The target is a bacterial Holliday junction resolvase.

Target sequence: MVRAFTVPGEPKGKGRPRFNPMNPAAHPRTPEATLVYENLIGWEYRRQCKGGFPEKVPVRMQIKAYYTIPASASKKRKQMMANGEERPTKKPDIDNVVKVYADALNHLAYHDDSQVVSITCEKYYSEEPRVEVILSDTEEEL

Starting minibinder: SVYELAEAIFNALPKIVGPDEAFAILGLAAYKLYNSGSKDEKKFAADFNNNLVKVMDEYYEKNQ

In silico complex, binder last:
């Protein structure tokens, strides 16, 4: 089974959880900006995909994050960015992009994110900033 | 009024495009306002976003 969807806009990553020093027993809170982005991921998944993978089924996740091409870049540099010859070396970092997507899809695309047995994430530039996600059961190359 | 227009859109949109699309449209609008808005607009957008999740959860629970 293959499920694919696209989240519009500049790629975002998981923000650091907020800790309450006045109550150490309180659970850390996800930053507001991260919650807002995770909700967007969830809405786009529901809109573009039907259902999820069954409990205990291994899932592969492939992420392509498309970053904004700077308006200030030269024409030649913009072409190199658009065709993949130049890749982004700016935030959000790949690990934070992976984390926000894995967390947002938990209890939605899969029962538990421990089911995700393979993840790839690549950064690209594009004139249309977005994040493309493909989920599959693990037996087939994507 | 703005209130009456907003209520009409909110009541009609799921019937026109379907519930999944309606929630995504409203969610994306709130997300765009959150990213580009002033401090007060960011607060409004985040509150709307959280309330939309609750409305969505209730909608799917009742239609299971």
């Amino acid at each position: 089974m293959v499920r694919a969807f696209t989240v519009p806009g500049e790629p975002k990553g998981k923000g650091r959880p907020r800790f309450n020093p006045m109550n150490p027993a309180a659970h850390p809170r996800t930053p507001e900006a991260t919650l807002v982005y995770e909700n967007l991921i969830g809405w786009e998944y529901r809109r573009q995909c039907k259902g999820g993978f069954p409990e205990k089924v291994p899932v592969r996740m492939q992420i392509k994050a498309y970053y904004t091409i700077p308006a200030s870049a030269s024409k030649k540099r913009k072409q190199m960015m658009a065709n993949g010859e130049e890749r982004p070396t700016k935030k959000p970092d790949i690990d934070n992009v992976v984390k926000v997507y894995a967390d947002a899809l938990n209890h939605l695309a899969y029962h538990d994110d421990s089911q995700v047995v393979s993840i790839t994430c690549e950064k690209y530039y594009s004139e249309e900033p977005r994040v493309e996600v493909i989920l599959s059961d693990t037996e087939e190359e994507l | 009024s703005v209130y009456e227009l907003a209520e009409a859109i909110f009541n009609a949109l799921p019937k026109i495009v379907g519930p999944d699309e309606a929630f995504a449209i409203l969610g994306l609008a709130a997300y765009k306002l959150y990213n580009s808005g002033s401090k007060d607009e960011k607060k409004f957008a985040a509150d709307f976003n959280n309330n939309l999740v609750k409305v969505m959860d209730e909608y799917y629970e009742k239609n299971q």

Every structure and every effect on binding described here is a computed prediction, with nothing measured in the laboratory.

The first mutant is A24→S/G27→F, on the binder's second helix. In the starting design, which serves as the parent, A24 rests against target W43 and R47, while G27 only grazes W43. The modelled interaction gets much weaker, and the mutant cannot be placed reliably on the target. Either the added polarity or the added bulk could be responsible.

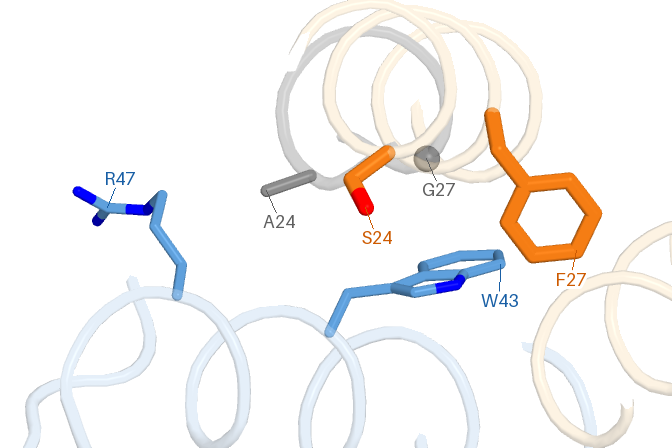
A24→S/G27→F overlaid on the parent's pose, with old side chains in gray, new ones in orange, and target W43 and R47 in blue. The close-ups each come from a single predicted structure, whose polar contacts are dashed; the text goes by what most predictions agree on, which may be fewer bonds.

D20→Q/L28→N/L52→G alters three contacts. Binder D20 lies against target R46 and forms a salt bridge with target K50, L28 sits on target P8 and L40, and L52 meets target W43. The result is a far weaker modelled interaction, with no dependable pose. Giving up a charge pair and two hydrophobic side chains is plausibly costly, though their shares cannot be separated.

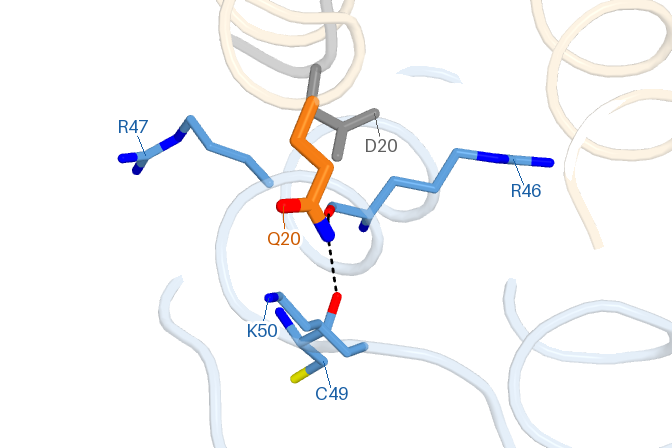
D20→Q with target R46, R47, C49 and K50.

In G27→I/M56→W/Y60→K, the glycine near target W43 changes along with two residues of binder helix 3: M56, which touches target W43 and R46, and Y60, which touches R46. The modelled interaction weakens sharply, and the binder's position becomes uncertain. The larger side chains may crowd W43, and lysine may be repelled by R46.

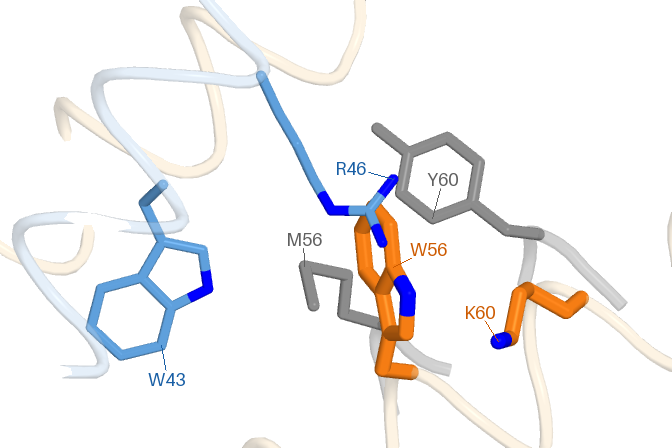
M56→W/Y60→K overlaid on the parent's pose, beside target W43 and R46.

G27→F alone puts an aromatic ring where the binder has only a glancing contact with target W43. This makes the modelled interaction much weaker. No convincing pose emerges to explain why, but one possibility is that the ring has too little room among this parent's side chains.

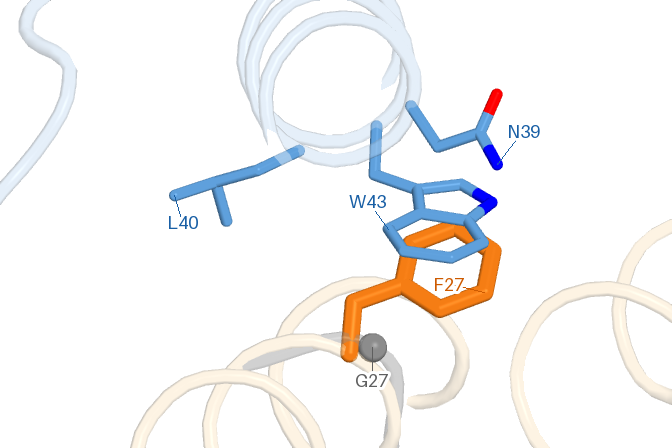
G27→F overlaid on the parent's pose, with target N39, L40 and W43.

A24→D/L28→S makes two nonpolar binder positions polar. A24 contacts target W43 and R47, and L28 contacts target P8 and L40. Much of the modelled interaction's strength is lost, along with any reliable placement. Although aspartate could in principle pair with R47, burying polar groups against tryptophan, proline and leucine probably costs more than it returns.

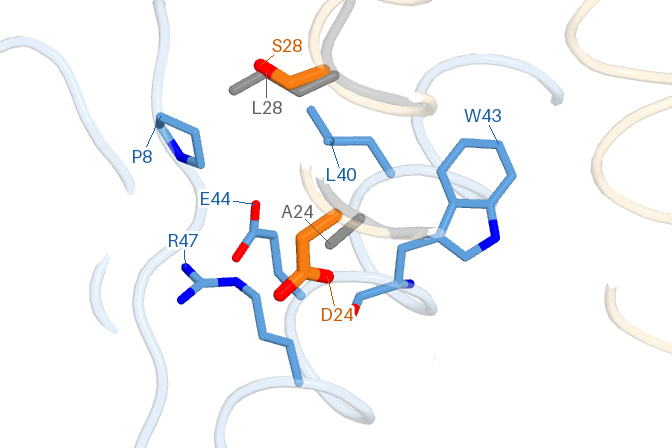
A24→D/L28→S overlaid on the parent's pose, near target P8, L40, W43 and R47.

Next comes G27→F/N49→S/N50→Q. Binder G27 grazes target W43; N49 lies against target V36, N39 and W43 and hydrogen bonds to N39; and N50 just reaches N39. The modelled interaction gets much stronger, and this mutant becomes the parent. F27 now covers target N39, L40 and W43. S49 keeps the V36 contact and the hydrogen bond, and Q50 also bonds to N39. Binder D20 trades target R46 for W43 and R47, gaining a backbone hydrogen bond with W43, while binder E21 loosens from R47 and A24 from W43.

Since F27 alone is unfavorable, its effect depends on its neighbors. A likely reading is that the smaller residue at 49 vacates space beside target N39 and W43, which the ring then fills.

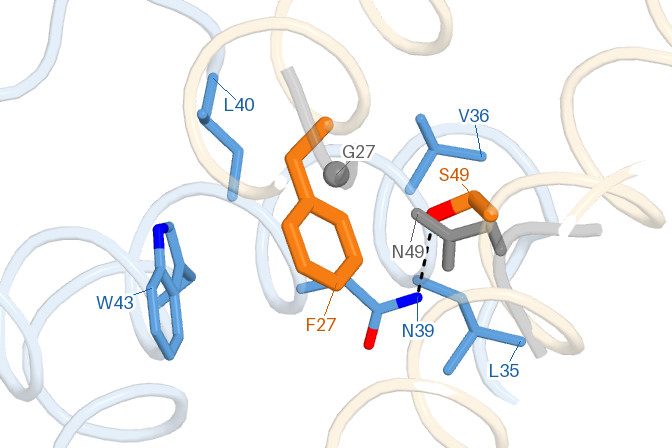
N49→S/G27→F with target L35, V36, N39, L40 and W43.

I16→K changes a residue of binder helix 1 that has no lasting contact with the target. Compared with the new parent, the modelled interaction is far weaker, and the pose is unresolved. Interface contacts do not explain this; the isoleucine may help hold the binder's own helices together.

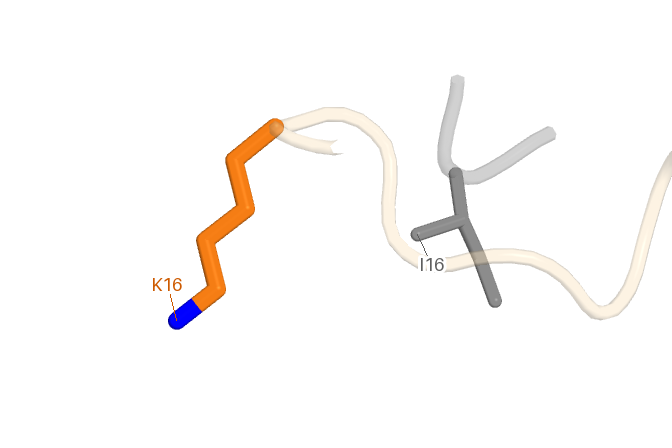
I16→K overlaid on the parent's pose, with no target residue close enough to draw.

P14→A/V53→P removes a proline from binder helix 1, where it makes no steady target contact, and puts one in helix 3, where V53 rests on target N39. A large weakening of the modelled interaction follows. P53 hardly reaches N39, and binder D20 loses its contacts with target W43 and R47. Proline lacks the backbone NH that a helix uses for hydrogen bonding, so a distortion of helix 3 is a reasonable suspect.

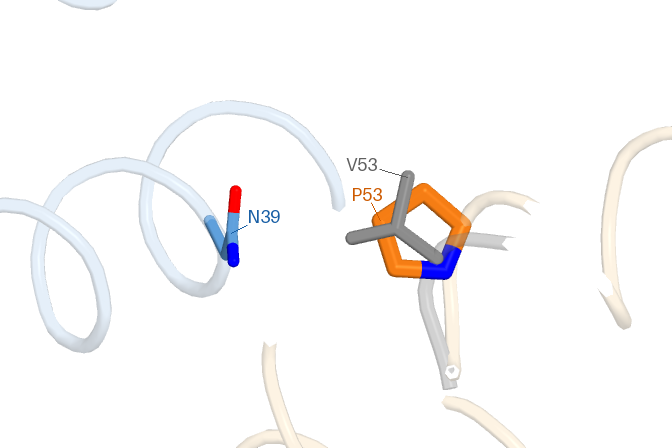
V53→P beside target N39.

With A45→Y, a small binder residue that brushes target V36 becomes a large aromatic one. The modelled interaction gets much weaker, leaving no trustworthy pose. A light contact need not mean spare room, and tyrosine may simply be too big here.

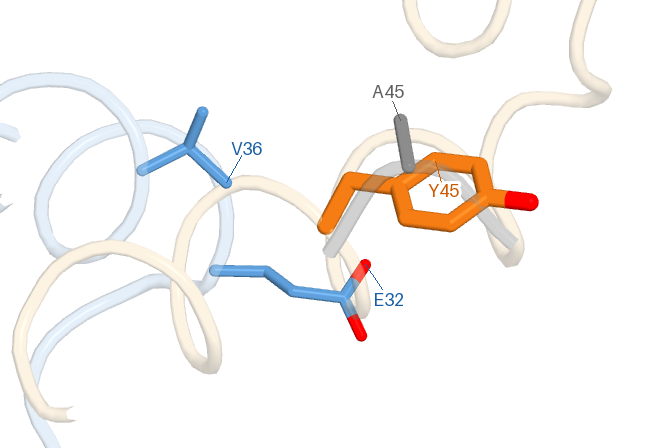
A45→Y overlaid on the parent's pose, with target E32 and V36.

F23→L/L28→S/M56→A trims three binder side chains. F23 touches target W43, L28 touches target P8 and L40, and M56 touches target W43 and R46. The modelled interaction comes out weaker. L23 and A56 still reach W43, and binder Y59 and Y60 settle against W43 and R46 respectively. However, S28 keeps only a faint contact with L40, and binder Y31 loses target G9. Uncovering this nonpolar patch may be the main cost, although no mutation is isolated.

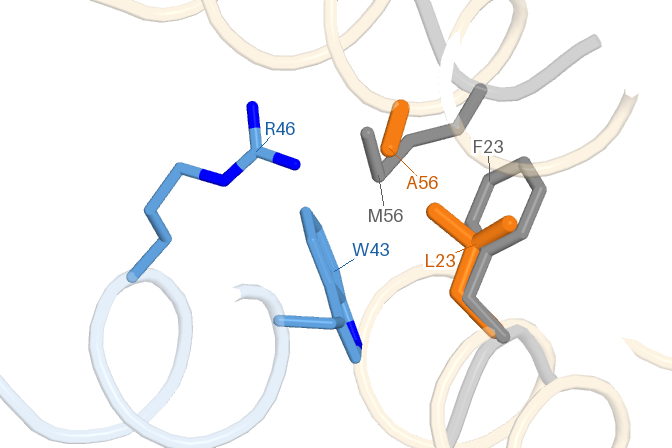
M56→A/F23→L with target W43 and R46.

M56→P changes only the binder methionine lying across target W43 and R46. The modelled interaction strengthens, so P56 is carried forward in the parent. Proline keeps the W43 contact but not the one with R46, and binder Y60 comes off W43. These losses do not explain the gain. Proline might subtly reshape this end of helix 3, and its effect evidently needs judging position by position.

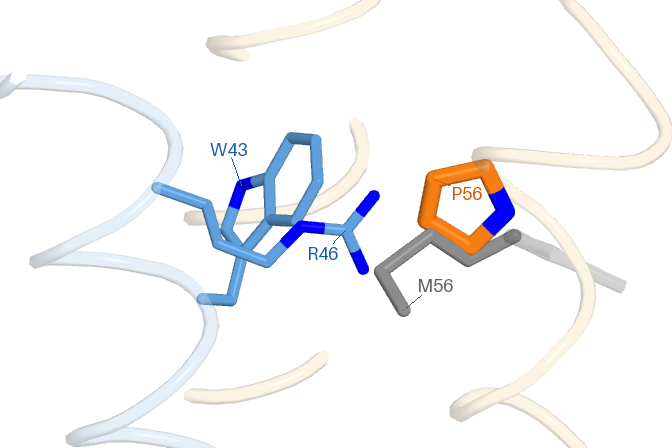
M56→P beside target W43 and R46.

In F23→L/Y31→R/S49→M, the most widely connected of the old residues is binder Y31, which touches target G9, K12, V36, Y37 and L40 and hydrogen bonds to the backbone of target E10. F23 meets target W43, while S49 touches V36 and bonds to target N39. The modelled interaction is greatly weakened, and no clear placement is found. Arginine probably substitutes poorly for a ring so near K12's positive charge, and methionine may take back the space that binder F27 uses.

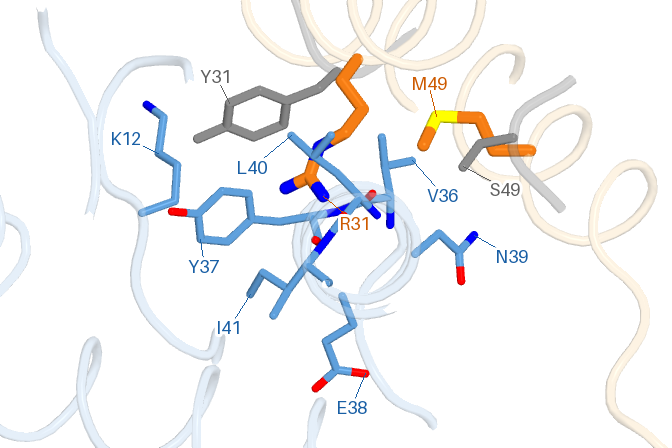
Y31→R/S49→M overlaid on the parent's pose, near target K12, V36, Y37, N39 and L40.

Y34→R/Q50→L replaces two hydrogen-bonding binder residues. Y34 bonds to target E32 and lies along E32, A33 and V36, and Q50 bonds to target N39. Here the modelled interaction becomes far weaker, with the pose left in doubt. Any attraction between arginine and E32 apparently fails to make up for removing the flat ring and the glutamine's amide.

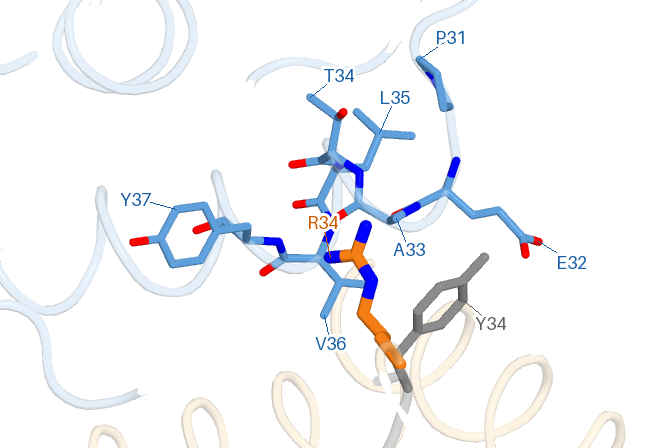
Y34→R overlaid on the parent's pose, along target P31 through Y37.

F27→A/Q50→T removes the binder ring that spans target N39, L40 and W43 and shortens the residue bonded to N39. The modelled interaction weakens greatly, and the binder shifts. A27 still touches L40 and W43, but T50 moves to target L35. Binder D20 leaves W43 for a salt bridge with target R46, and binder Y31 loses target G9. The ring and the glutamine may together help fix the binder's position, and the new salt bridge does not appear to compensate.

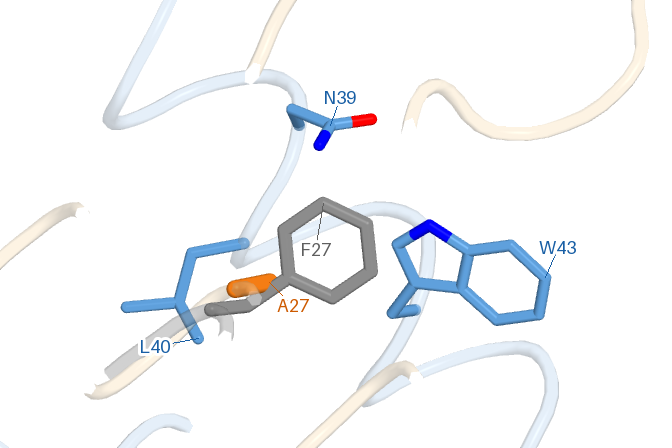
F27→A with target N39, L40 and W43.

E21→G/A30→G/V53→Y involves two light contacts, binder E21 with target R47 and binder A30 with target V36, plus the firmer one of V53 with target N39. It yields a much weaker modelled interaction and no settled pose. Two flexible glycines could destabilize helix 2, and tyrosine could be too bulky beside N39.

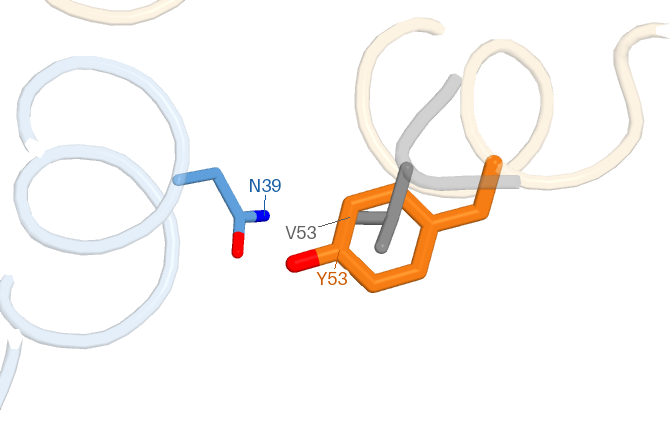
V53→Y overlaid on the parent's pose, beside target N39.

A6→V/P14→R lies entirely in binder helix 1, and neither old residue contacts the target consistently. The modelled interaction gets stronger, and both mutations join the parent. The new residues make no steady target contact either, so the interface offers no explanation. Better internal packing or a more regular helix is possible, but neither mutation can be credited alone.

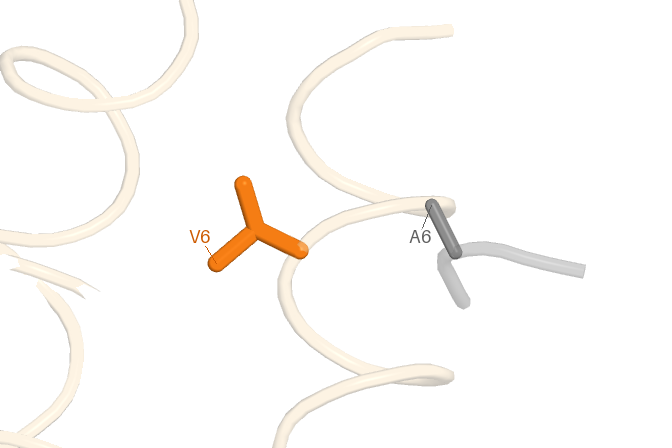
A6→V with the old binder overlaid on the new pose and no target residue close enough to draw.

A30→T/A46→K enlarges two binder alanines, A30 at the edge of target V36 and A46 against target E32. The strength of the modelled interaction falls steeply, and the binder cannot be positioned with confidence. Lysine beside glutamate looks attractive by charge, but the helices may approach too closely here for larger side chains.

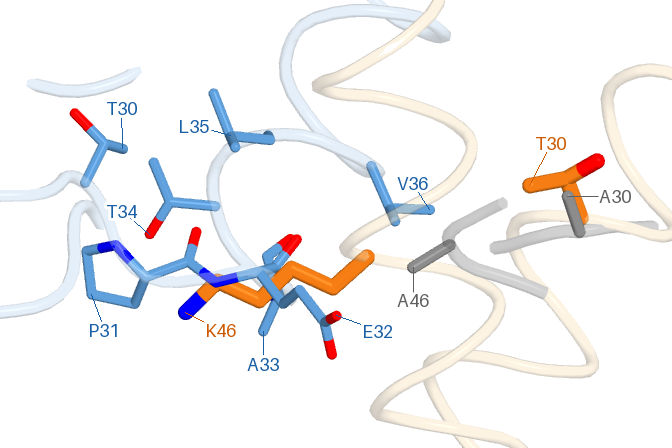
A46→K/A30→T overlaid on the parent's pose, along target T30 through V36.

Y31→F removes just the hydroxyl from the binder ring that contacts target G9, K12, V36, Y37 and L40 and bonds to the backbone of target E10. The modelled interaction is essentially unchanged, and the parent keeps Y31. Phenylalanine loses the hydrogen bond but preserves all the packing, which suggests that the ring supplies most of this position's value.

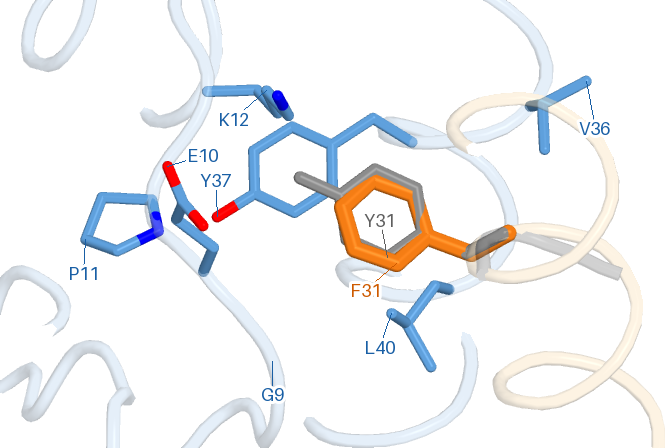
Y31→F with target G9, E10, K12, V36, Y37 and L40.

The best design overall is A6→V/P14→R/G27→F/N49→S/N50→Q/M56→P. Its modelled interaction is much stronger than that of the starting design, and its interface is predicted with confidence.

Final sequence: SVYELVEAIFNALRKIVGPDEAFAILFLAAYKLYNSGSKDEKKFAADFSQNLVKVPDEYYEKNQ

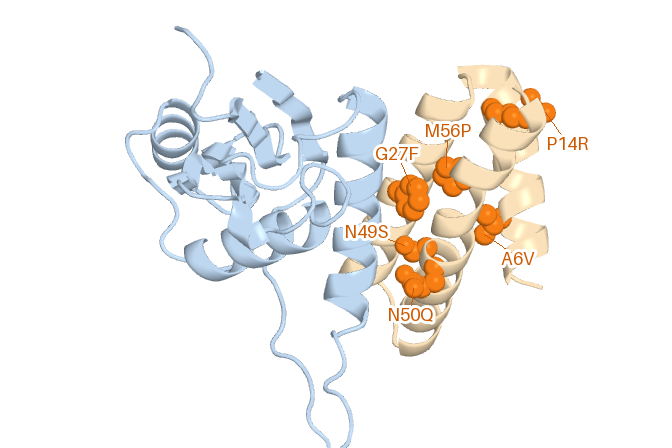
The whole final complex, with the target in pale blue, the binder in pale orange and the side chains that differ from the start as orange spheres.

For this target, the predictions favor a largely hydrophobic, aromatic face on binder helix 2, laid along the target helix from E32 to R47. Binder F23 and F27 meet target W43, with F27 also covering N39 and L40. Binder L28 supplies a nonpolar side chain for target P8 and L40. Position 31 takes either tyrosine or phenylalanine against the target loop at G9 and K12 and the adjacent helix, and binder Y34 both packs and hydrogen bonds at target E32.

Around this face, the models favor compact side chains: alanine at binder 24, 30, 45 and 46, valine at 53 and proline at 56, though only 45 and 56 are tested singly. F27 is favored in company with S49 and Q50, with the serine hydrogen bonding to target N39. At the edge of the site, binder D20 lies against target W43 and R47, and binder D57 forms a salt bridge with target R46. Away from the interface, the preferred binder keeps I16 and carries V6 with R14.

The predictions argue against adding F27 without the accompanying changes in helix 3, tyrosine at 45 and lysine at 16. Less directly, from combined mutations, they also argue against polar residues at binder 24 and 28, arginine in place of the rings at 31 and 34, new glycines in helix 2, and proline or tyrosine at 53.